# Designing a minibinder for a DUF985 protein

The target is a DUF985 domain-containing protein from Synechococcales.

Target sequence: MDTPDNQAQSSDHTPREVVEQLIQDWNLHPHPEGGWYREMHRSPEQVTRSDGAQRSSITAILFLLDAESKSCWHAVHGADEIWIHLQGSPLSLWTLEPNGSEAFQHVLSLHQPLHAVRAGHWQAARTEGQYSLVSCCVGPGFQFEDFEMLRSRPAEQHPPGALPDLL

Its site spans strands, loops and helices, mixing proline and aromatic rings with charged side chains. The binder is a 74-residue helical miniprotein.

Starting design and first lead: MVNYGAVIYQILFKLIRRYSKRYRRRHPEAGGISRREARRLRKRAAEAAERLLERAEEEGLTEEELMELFEREQ

The predicted pose of the binder on its target:
């Protein structure tokens, strides 16, 4: 499909305008820590985890982070979480073993679009530019019982590798 | 002392979702929640959650009782 003859005006969108358009186009909701998200899928199929918990087989969200927002250190227990880069600047995804002394950086982009965070590992993220749009898929599917913010733990229980600016 | 972290985070999600729905009903032409509005809604949710947390700590509530208190007051 050819672009309209009004190319200059269509290319004048600022990153802020792109973010607002994405929020509108995908009907995204504010995330408590910053950014915007929306659950795109929650499978009606159920599975039983090895610990006996019943969950949807898989859930998926869209997640939009702009330059002023971040995903703070958190863990999803009992389920893996896959991050998939969709649009925008590269995204820094940091991972940390449950008691790890060093966080590892994974830069997601169109060239390296996917990383899986293991169940119970700490994760945090920030865009490297003006915005990043990703999908986050959790299997078995996400429930709040599995979610833990690192900052909810006493500071003496924080893994040594947890970068303080992502708490 | 009970660790309310997970329940408080869940309450924050519910509050922001509720405030977002209310905002959209009042501003049907807006199309979404902008950066400025999102900042405002997050602040409001944080303040409300903090008040619930303070009350839960004062009354010695369990996580389940805190969630019940939240749901009852909404």
């Amino acid at each position: 499909m050819d672009t309209p003859d009004n190319q200059a005006q269509s290319s004048d969108h600022t990153p802020r305008e792109v973010v607002e358009q994405l929020i509108q186009d995908w009907n995204l909701h504010p995330h408590p820590e910053g950014g915007w998200y929306r659950e795109m899928h929650r499978s009606p199929e159920q599975v039983t985890r090895s610990d006996g918990a019943q969950r949807s087989s898989i859930t998926a969200i869209l997640f939009l982070l702009d330059a002023e927002s971040k995903s703070c250190w958190h863990a999803v227990h009992g389920a893996d979480e896959i991050w998939i880069h969709l649009q925008g600047s590269p995204l820094s995804l940091w991972t940390l073993e449950p008691n790890g002394s060093e966080a590892f950086q994974h830069v997601l982009s169109l060239h390296q679009p996917l990383h899986a965070v293991r169940a119970g590992h700490w994760q945090a993220a920030r865009t490297e530019g003006q915005y990043s749009l990703v999908s986050c898929c959790v299997g078995p599917g996400f429930q709040f019982e599995d979610f833990e913010m690192l900052r909810s733990r006493p500071a003496e229980q924080h893994p040594p590798g947890a970068l303080p600016d992502l708490l | 002392m009970v660790n309310y972290g997970a329940v408080i985070y869940q309450i924050l999600f519910k509050l922001i979702r509720r405030y977002s729905k209310r905002y959209r009903r009042r501003h049907p032409e807006a199309g979404g929640i902008s950066r400025r509005e999102a900042r405002r809604l997050r602040k409001r949710a944080a303040e409300a959650a903090e008040r619930l947390l303070e009350r839960a700590e004062e009354e010695g509530l369990t996580e389940e009782e805190l969630m019940e208190l939240f749901e009852r007051e909404q």

All structures and binding effects here are computed, so experiments might show something different.

## Mutant 1

With F13H and I16V, is binding stronger or weaker than the current lead's?

Prediction: Weaker. In the lead's first helix, Phe13 packs against target His31, Pro32, Tyr37 and Phe144, and Ile16 against target Pro30 and Pro32. The mutant cannot be placed reliably. Both mutations reduce nonpolar surface, so either could be responsible.

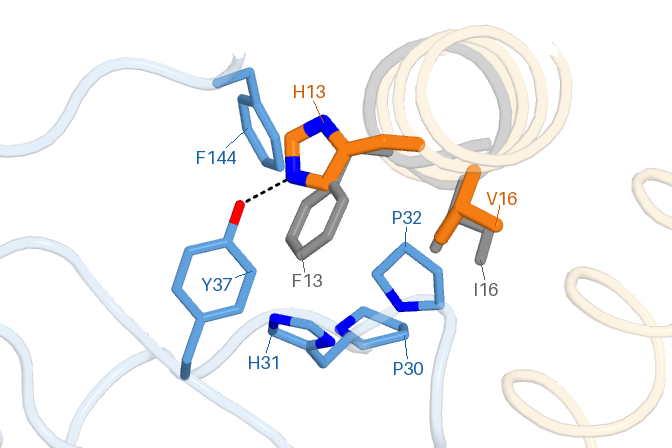
F13H and I16V near target Pro30, Pro32, Tyr37 and Phe144, with old side chains gray, new ones orange and target residues blue. Throughout, dashed lines are the polar contacts of just the one model drawn; a bond that most other predictions lack is treated as absent in the text.

## Mutant 2

Are A30L and E63P expected to increase affinity?

Prediction: No, little change is expected, and the lead stays. Neither binder position, 30 in a loop or 63 in the third helix, makes steady contact with the target before or after.

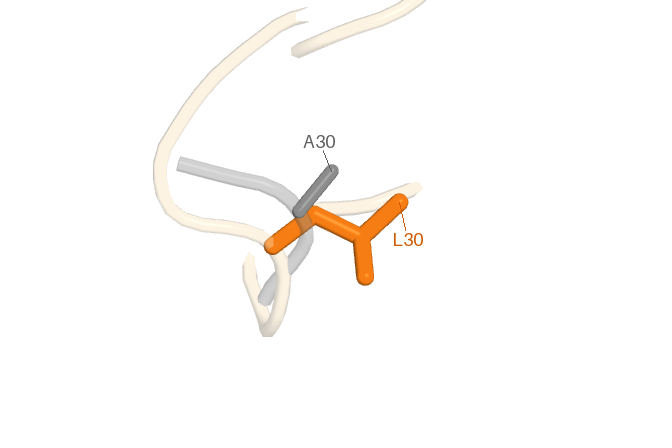
A30L, with no target residue close enough to draw.

## Mutant 3

Imagine the current lead with only G31L changed. How would its affinity compare?

Prediction: Roughly unchanged, so the mutation is not kept. The binder's loop glycine grazes target Ile23 and Gln24, whereas leucine packs against Gln24. That polar partner may offer a hydrophobic side chain little reward.

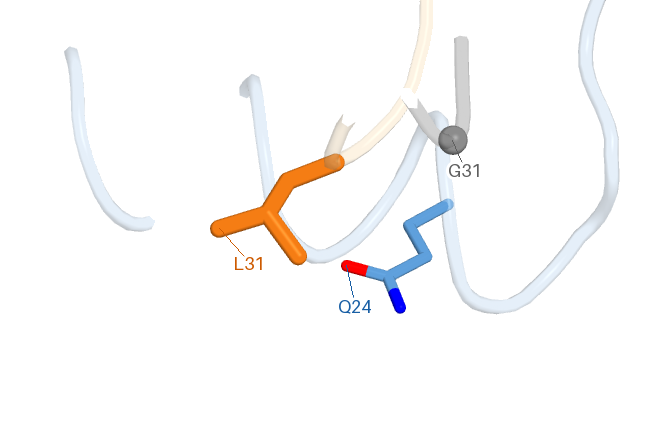
G31L beside target Gln24.

## Mutant 4

Does R24M make the binder less sticky toward the target?

Prediction: No, about equally sticky, and the lead stands. Arg24, in the binder's first helix, hydrogen-bonds to target Asn27 and the backbone of Leu28. Methionine makes no lasting contact, suggesting that these bonds add little overall.

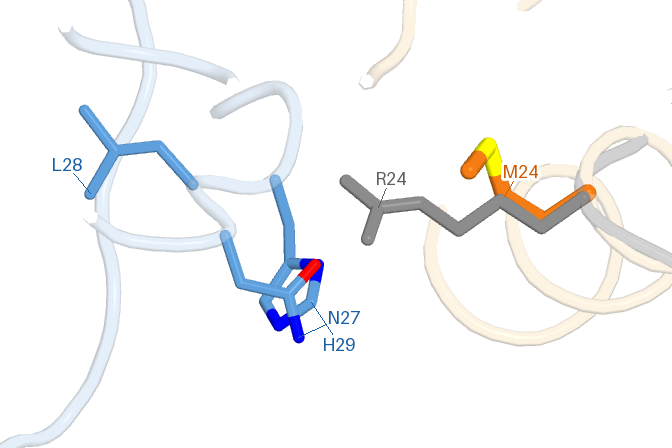
R24M near target Asn27, Leu28 and His29.

## Mutant 5

Which word fits binding with L12E, F13I, R17W and A38G: stronger or weaker?

Prediction: Much weaker. In the lead, Leu12 rests on target Pro32, Phe13 on the cluster of target rings, Arg17 on target His29, and Ala38 on target Pro30 and Trp36. No dependable bound arrangement emerges for the mutant. Disrupted packing is plausible, but no single mutation can be blamed.

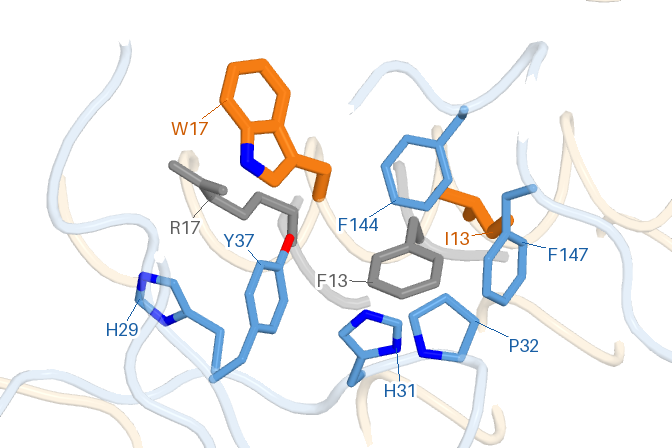
F13I and R17W near target His29, His31, Tyr37 and Phe144.

## Mutant 6

Should F13Y and R35W raise affinity?

Prediction: No, a large decrease is expected. Arg35, in the binder's second helix, packs against target Trp36 and forms salt bridges with Asp66 and Glu68. Tryptophan removes that charge, while tyrosine adds a hydroxyl to the binder's packed Phe13 ring. Either might hurt, and the mutant's placement is uncertain.

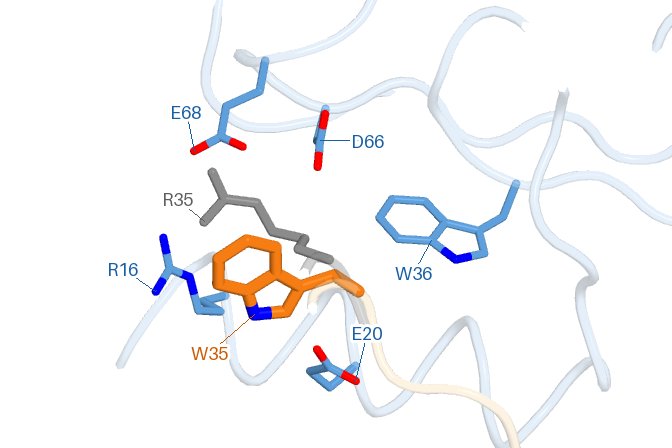
R35W near target Trp36, Asp66 and Glu68.

## Mutant 7

Suppose the lead differs only by F13I and R42N. What happens to affinity?

Prediction: It falls. Arg42, in the binder's second helix, hydrogen-bonds to the backbone of target His31 and Gly35 and lies against Gly34. Asparagine may be too short to do likewise, and isoleucine lacks the flat ring of binder Phe13. The mutant's own contacts remain unresolved.

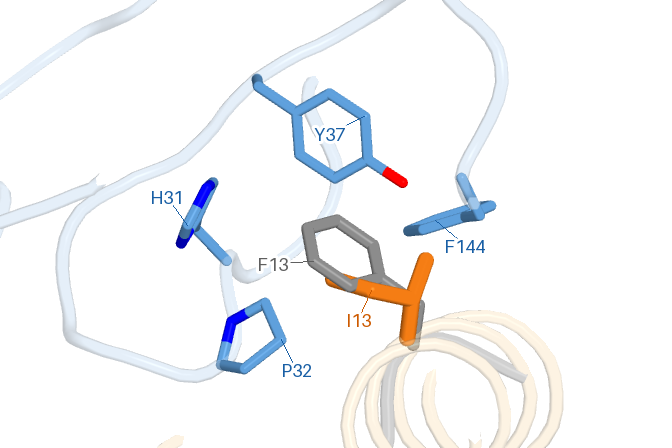
F13I laid onto the earlier design's pose, near target His31, Pro32, Tyr37 and Phe144.

## Mutant 8

With Y9M, does the binder become less sticky?

Prediction: No, stickier, and this becomes the current lead. Tyr9, in the binder's first helix, hydrogen-bonds to target Glu33 and packs against Glu33, Phe147 and Met149. Methionine gives up the bond, keeps the packing and adds target Pro32. Its flexible, nonpolar chain may fit this patch more closely.

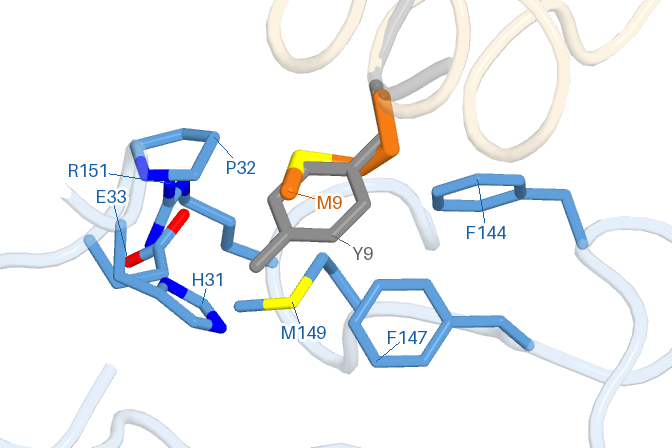
Y9M among target Pro32, Glu33, Phe147 and Met149.

## Mutant 9

Is binding stronger or weaker with I16A?

Prediction: Weaker, so binder Ile16 stays. Isoleucine sits against target Pro30 and Pro32, which alanine only brushes. Binder Met9 also loses its Pro32 contact, although binder Arg24 gains packing against target Asn27. The proline rings seem to need more nonpolar bulk than a methyl group supplies.

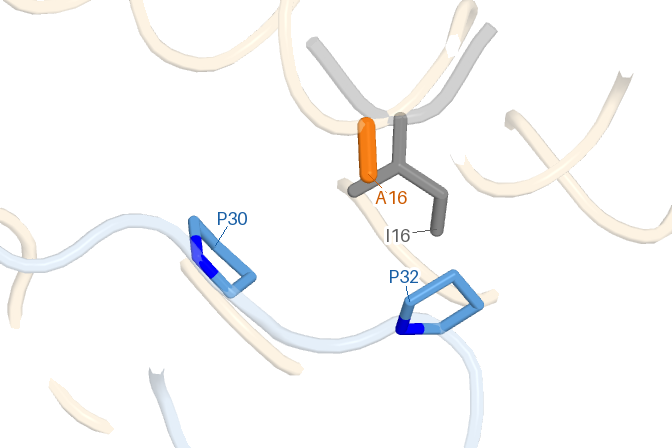
I16A beside target Pro30 and Pro32.

## Mutant 10

Is an increase in affinity expected from A30T and I33V?

Prediction: Yes, and both loop mutations join the lead. Like isoleucine, binder Val33 packs against target Pro30 and makes a backbone hydrogen bond to target Trp36. Binder position 30 has no steady contact in either design. These contacts do not explain the gain.

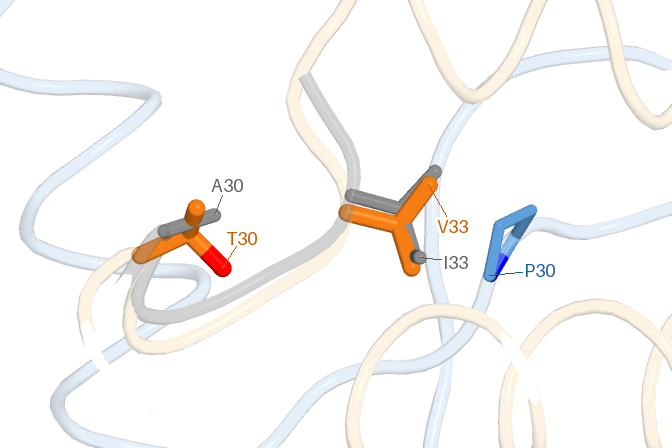
I33V and A30T, with target Pro30.

## Mutant 11

Picture the current lead with R24L, A48L, G60N and E63P. How would affinity compare?

Prediction: Higher, and all four are carried forward. Binder position 24 loses its hydrogen bond to target Asn27, and binder Arg35 stops packing against target Arg16. Binder positions 48 (second helix), 60 (loop) and 63 (third helix) still lack steady target contacts. The interface offers no clear explanation, though effects on the binder's fold are possible.

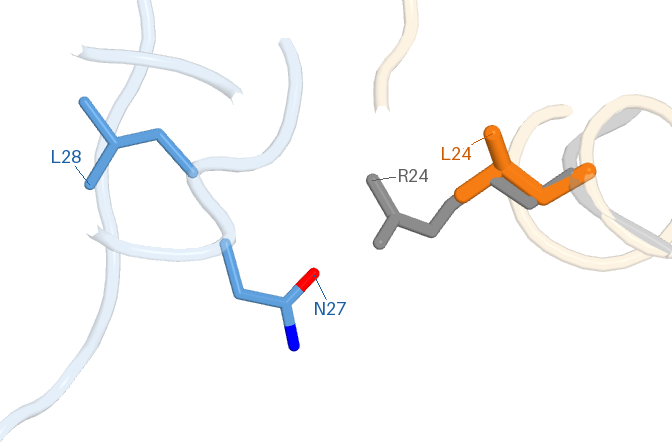
R24L near target Asn27 and Leu28.

## Mutant 12

Do I8V, M9I, Q10E and T30R leave the binder less sticky?

Prediction: No, about as sticky, and the lead is unchanged. Binder Ile9 keeps target Phe147 and Met149 but trades Pro32 and Glu33 for Phe144. Binder Glu10 lies against Phe144 as glutamine does, and position 8 stays off the interface. Binder Arg30 lacks the backbone hydrogen bond that Thr30 now makes to target Gln24. These changes may be minor or may cancel out.

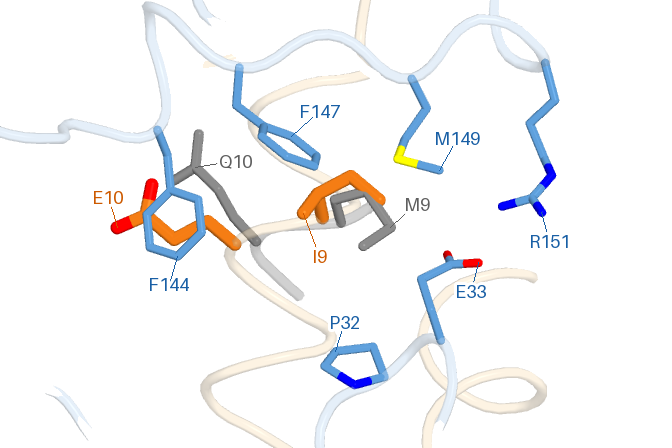
M9I and Q10E near target Pro32, Phe144, Phe147 and Met149.

## Mutant 13

Stronger or weaker: which describes binding with R35Y?

Prediction: Far weaker. Tyrosine packs against target Arg16, Val19, Glu20, Trp36 and Asp66, with a hydrogen bond to Asp66 and a backbone one to Glu20. However, binder Arg35's salt bridges to target Asp66 and Glu68 disappear, as does binder Arg39's to Glu68. Charge pairing apparently matters more here than added packing.

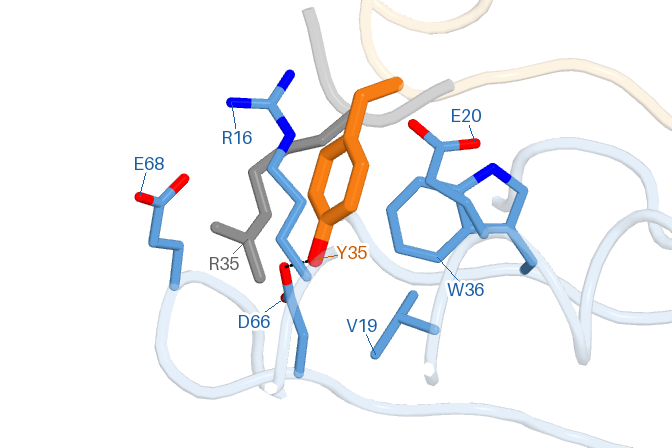
R35Y among target Glu20, Trp36, Asp66 and Glu68.

## Mutant 14

Are F13V, I16V, A38L and R42V likely to increase affinity?

Prediction: No, a steep drop is expected. The valines shrink the binder side chains covering target Pro30 and Pro32 and cannot reproduce Arg42's bonds to the target backbone. Leucine may crowd target Pro30 and Trp36. Without a trustworthy model of the complex, these remain possibilities.

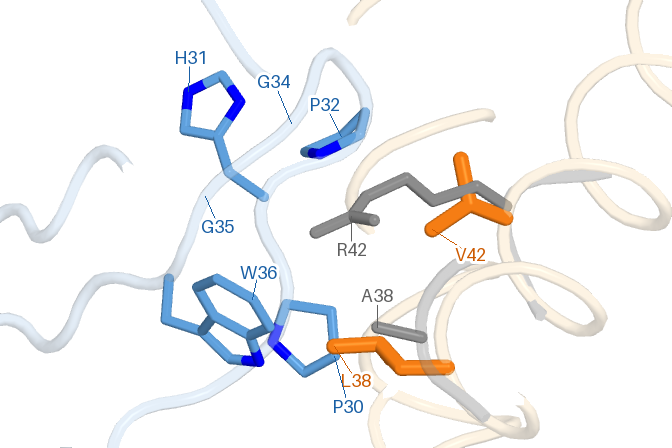
R42V and A38L laid onto the earlier design's pose, near target Pro30, His31, Gly35 and Trp36.

## Mutant 15

Imagine adding A6T, F13E, I16V and R35Y to the lead. Where would affinity stand?

Prediction: Far lower. In the lead, first-helix Ala6 only skims target Phe147. The other mutations put a charge where Phe13 meets the target's rings, trim Ile16 and remove Arg35's charge. These seem likelier causes, although the mutant has no reliable placement.

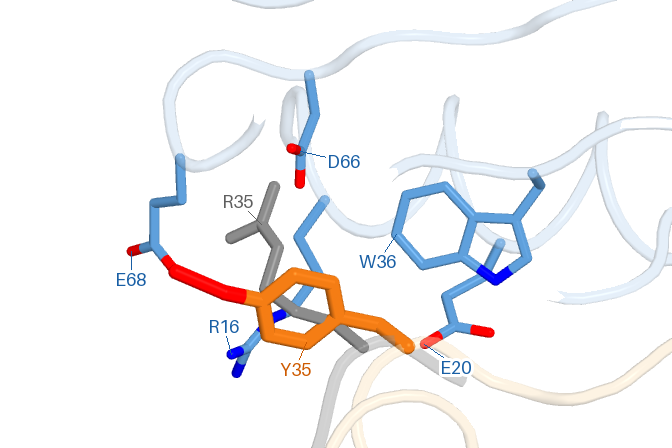
R35Y near target Arg16, Trp36, Asp66 and Glu68.

## Mutant 16

Is the binder less sticky with Q10I and R42N?

Prediction: Yes, much less sticky. In the lead, Gln10 packs against target Phe144, and Arg42 bonds to the backbone of target His31 and Gly35. How the mutant sits is unclear. Every mutant replacing Arg42 fares worse, hinting that its reach matters, but none changes it alone.

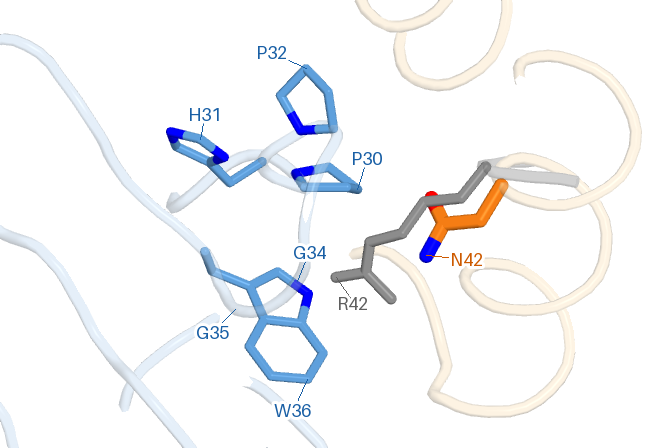
R42N laid onto the earlier design's pose, near target His31, Gly34 and Gly35.

## What does this target want from a binder?

The best design is mutant 11, predicted to bind far better than the start. It carries Y9M, R24L, A30T, I33V, A48L, G60N and E63P.

Final sequence: MVNYGAVIMQILFKLIRRYSKRYLRRHPETGGVSRREARRLRKRAAELAERLLERAEEENLTPEELMELFEREQ

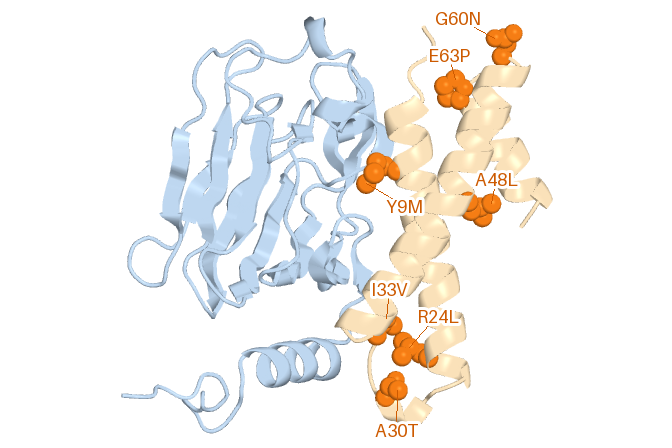
The final complex, with the target pale blue, the binder pale orange and side chains that differ from the start as orange spheres.

The predictions favor a nonpolar face on the binder's first helix: methionine over tyrosine at position 9, against target Pro32, Phe147 and Met149, and isoleucine over alanine at 16, against the target prolines. On the second helix they favor positively charged Arg35, paired with target Asp66 and Glu68 and supported by binder Arg39.

They also favor keeping the binder's aromatic Phe13 among the target's rings and its long Arg42 at the target backbone, though that evidence comes only from combined mutations. Binder positions 24, 30 and 31 appear more tolerant. The changes to avoid, by these predictions, are shrinking or adding polarity to the core at positions 13 and 16, shortening Arg42, and trading Arg35's salt bridges for aromatic bulk.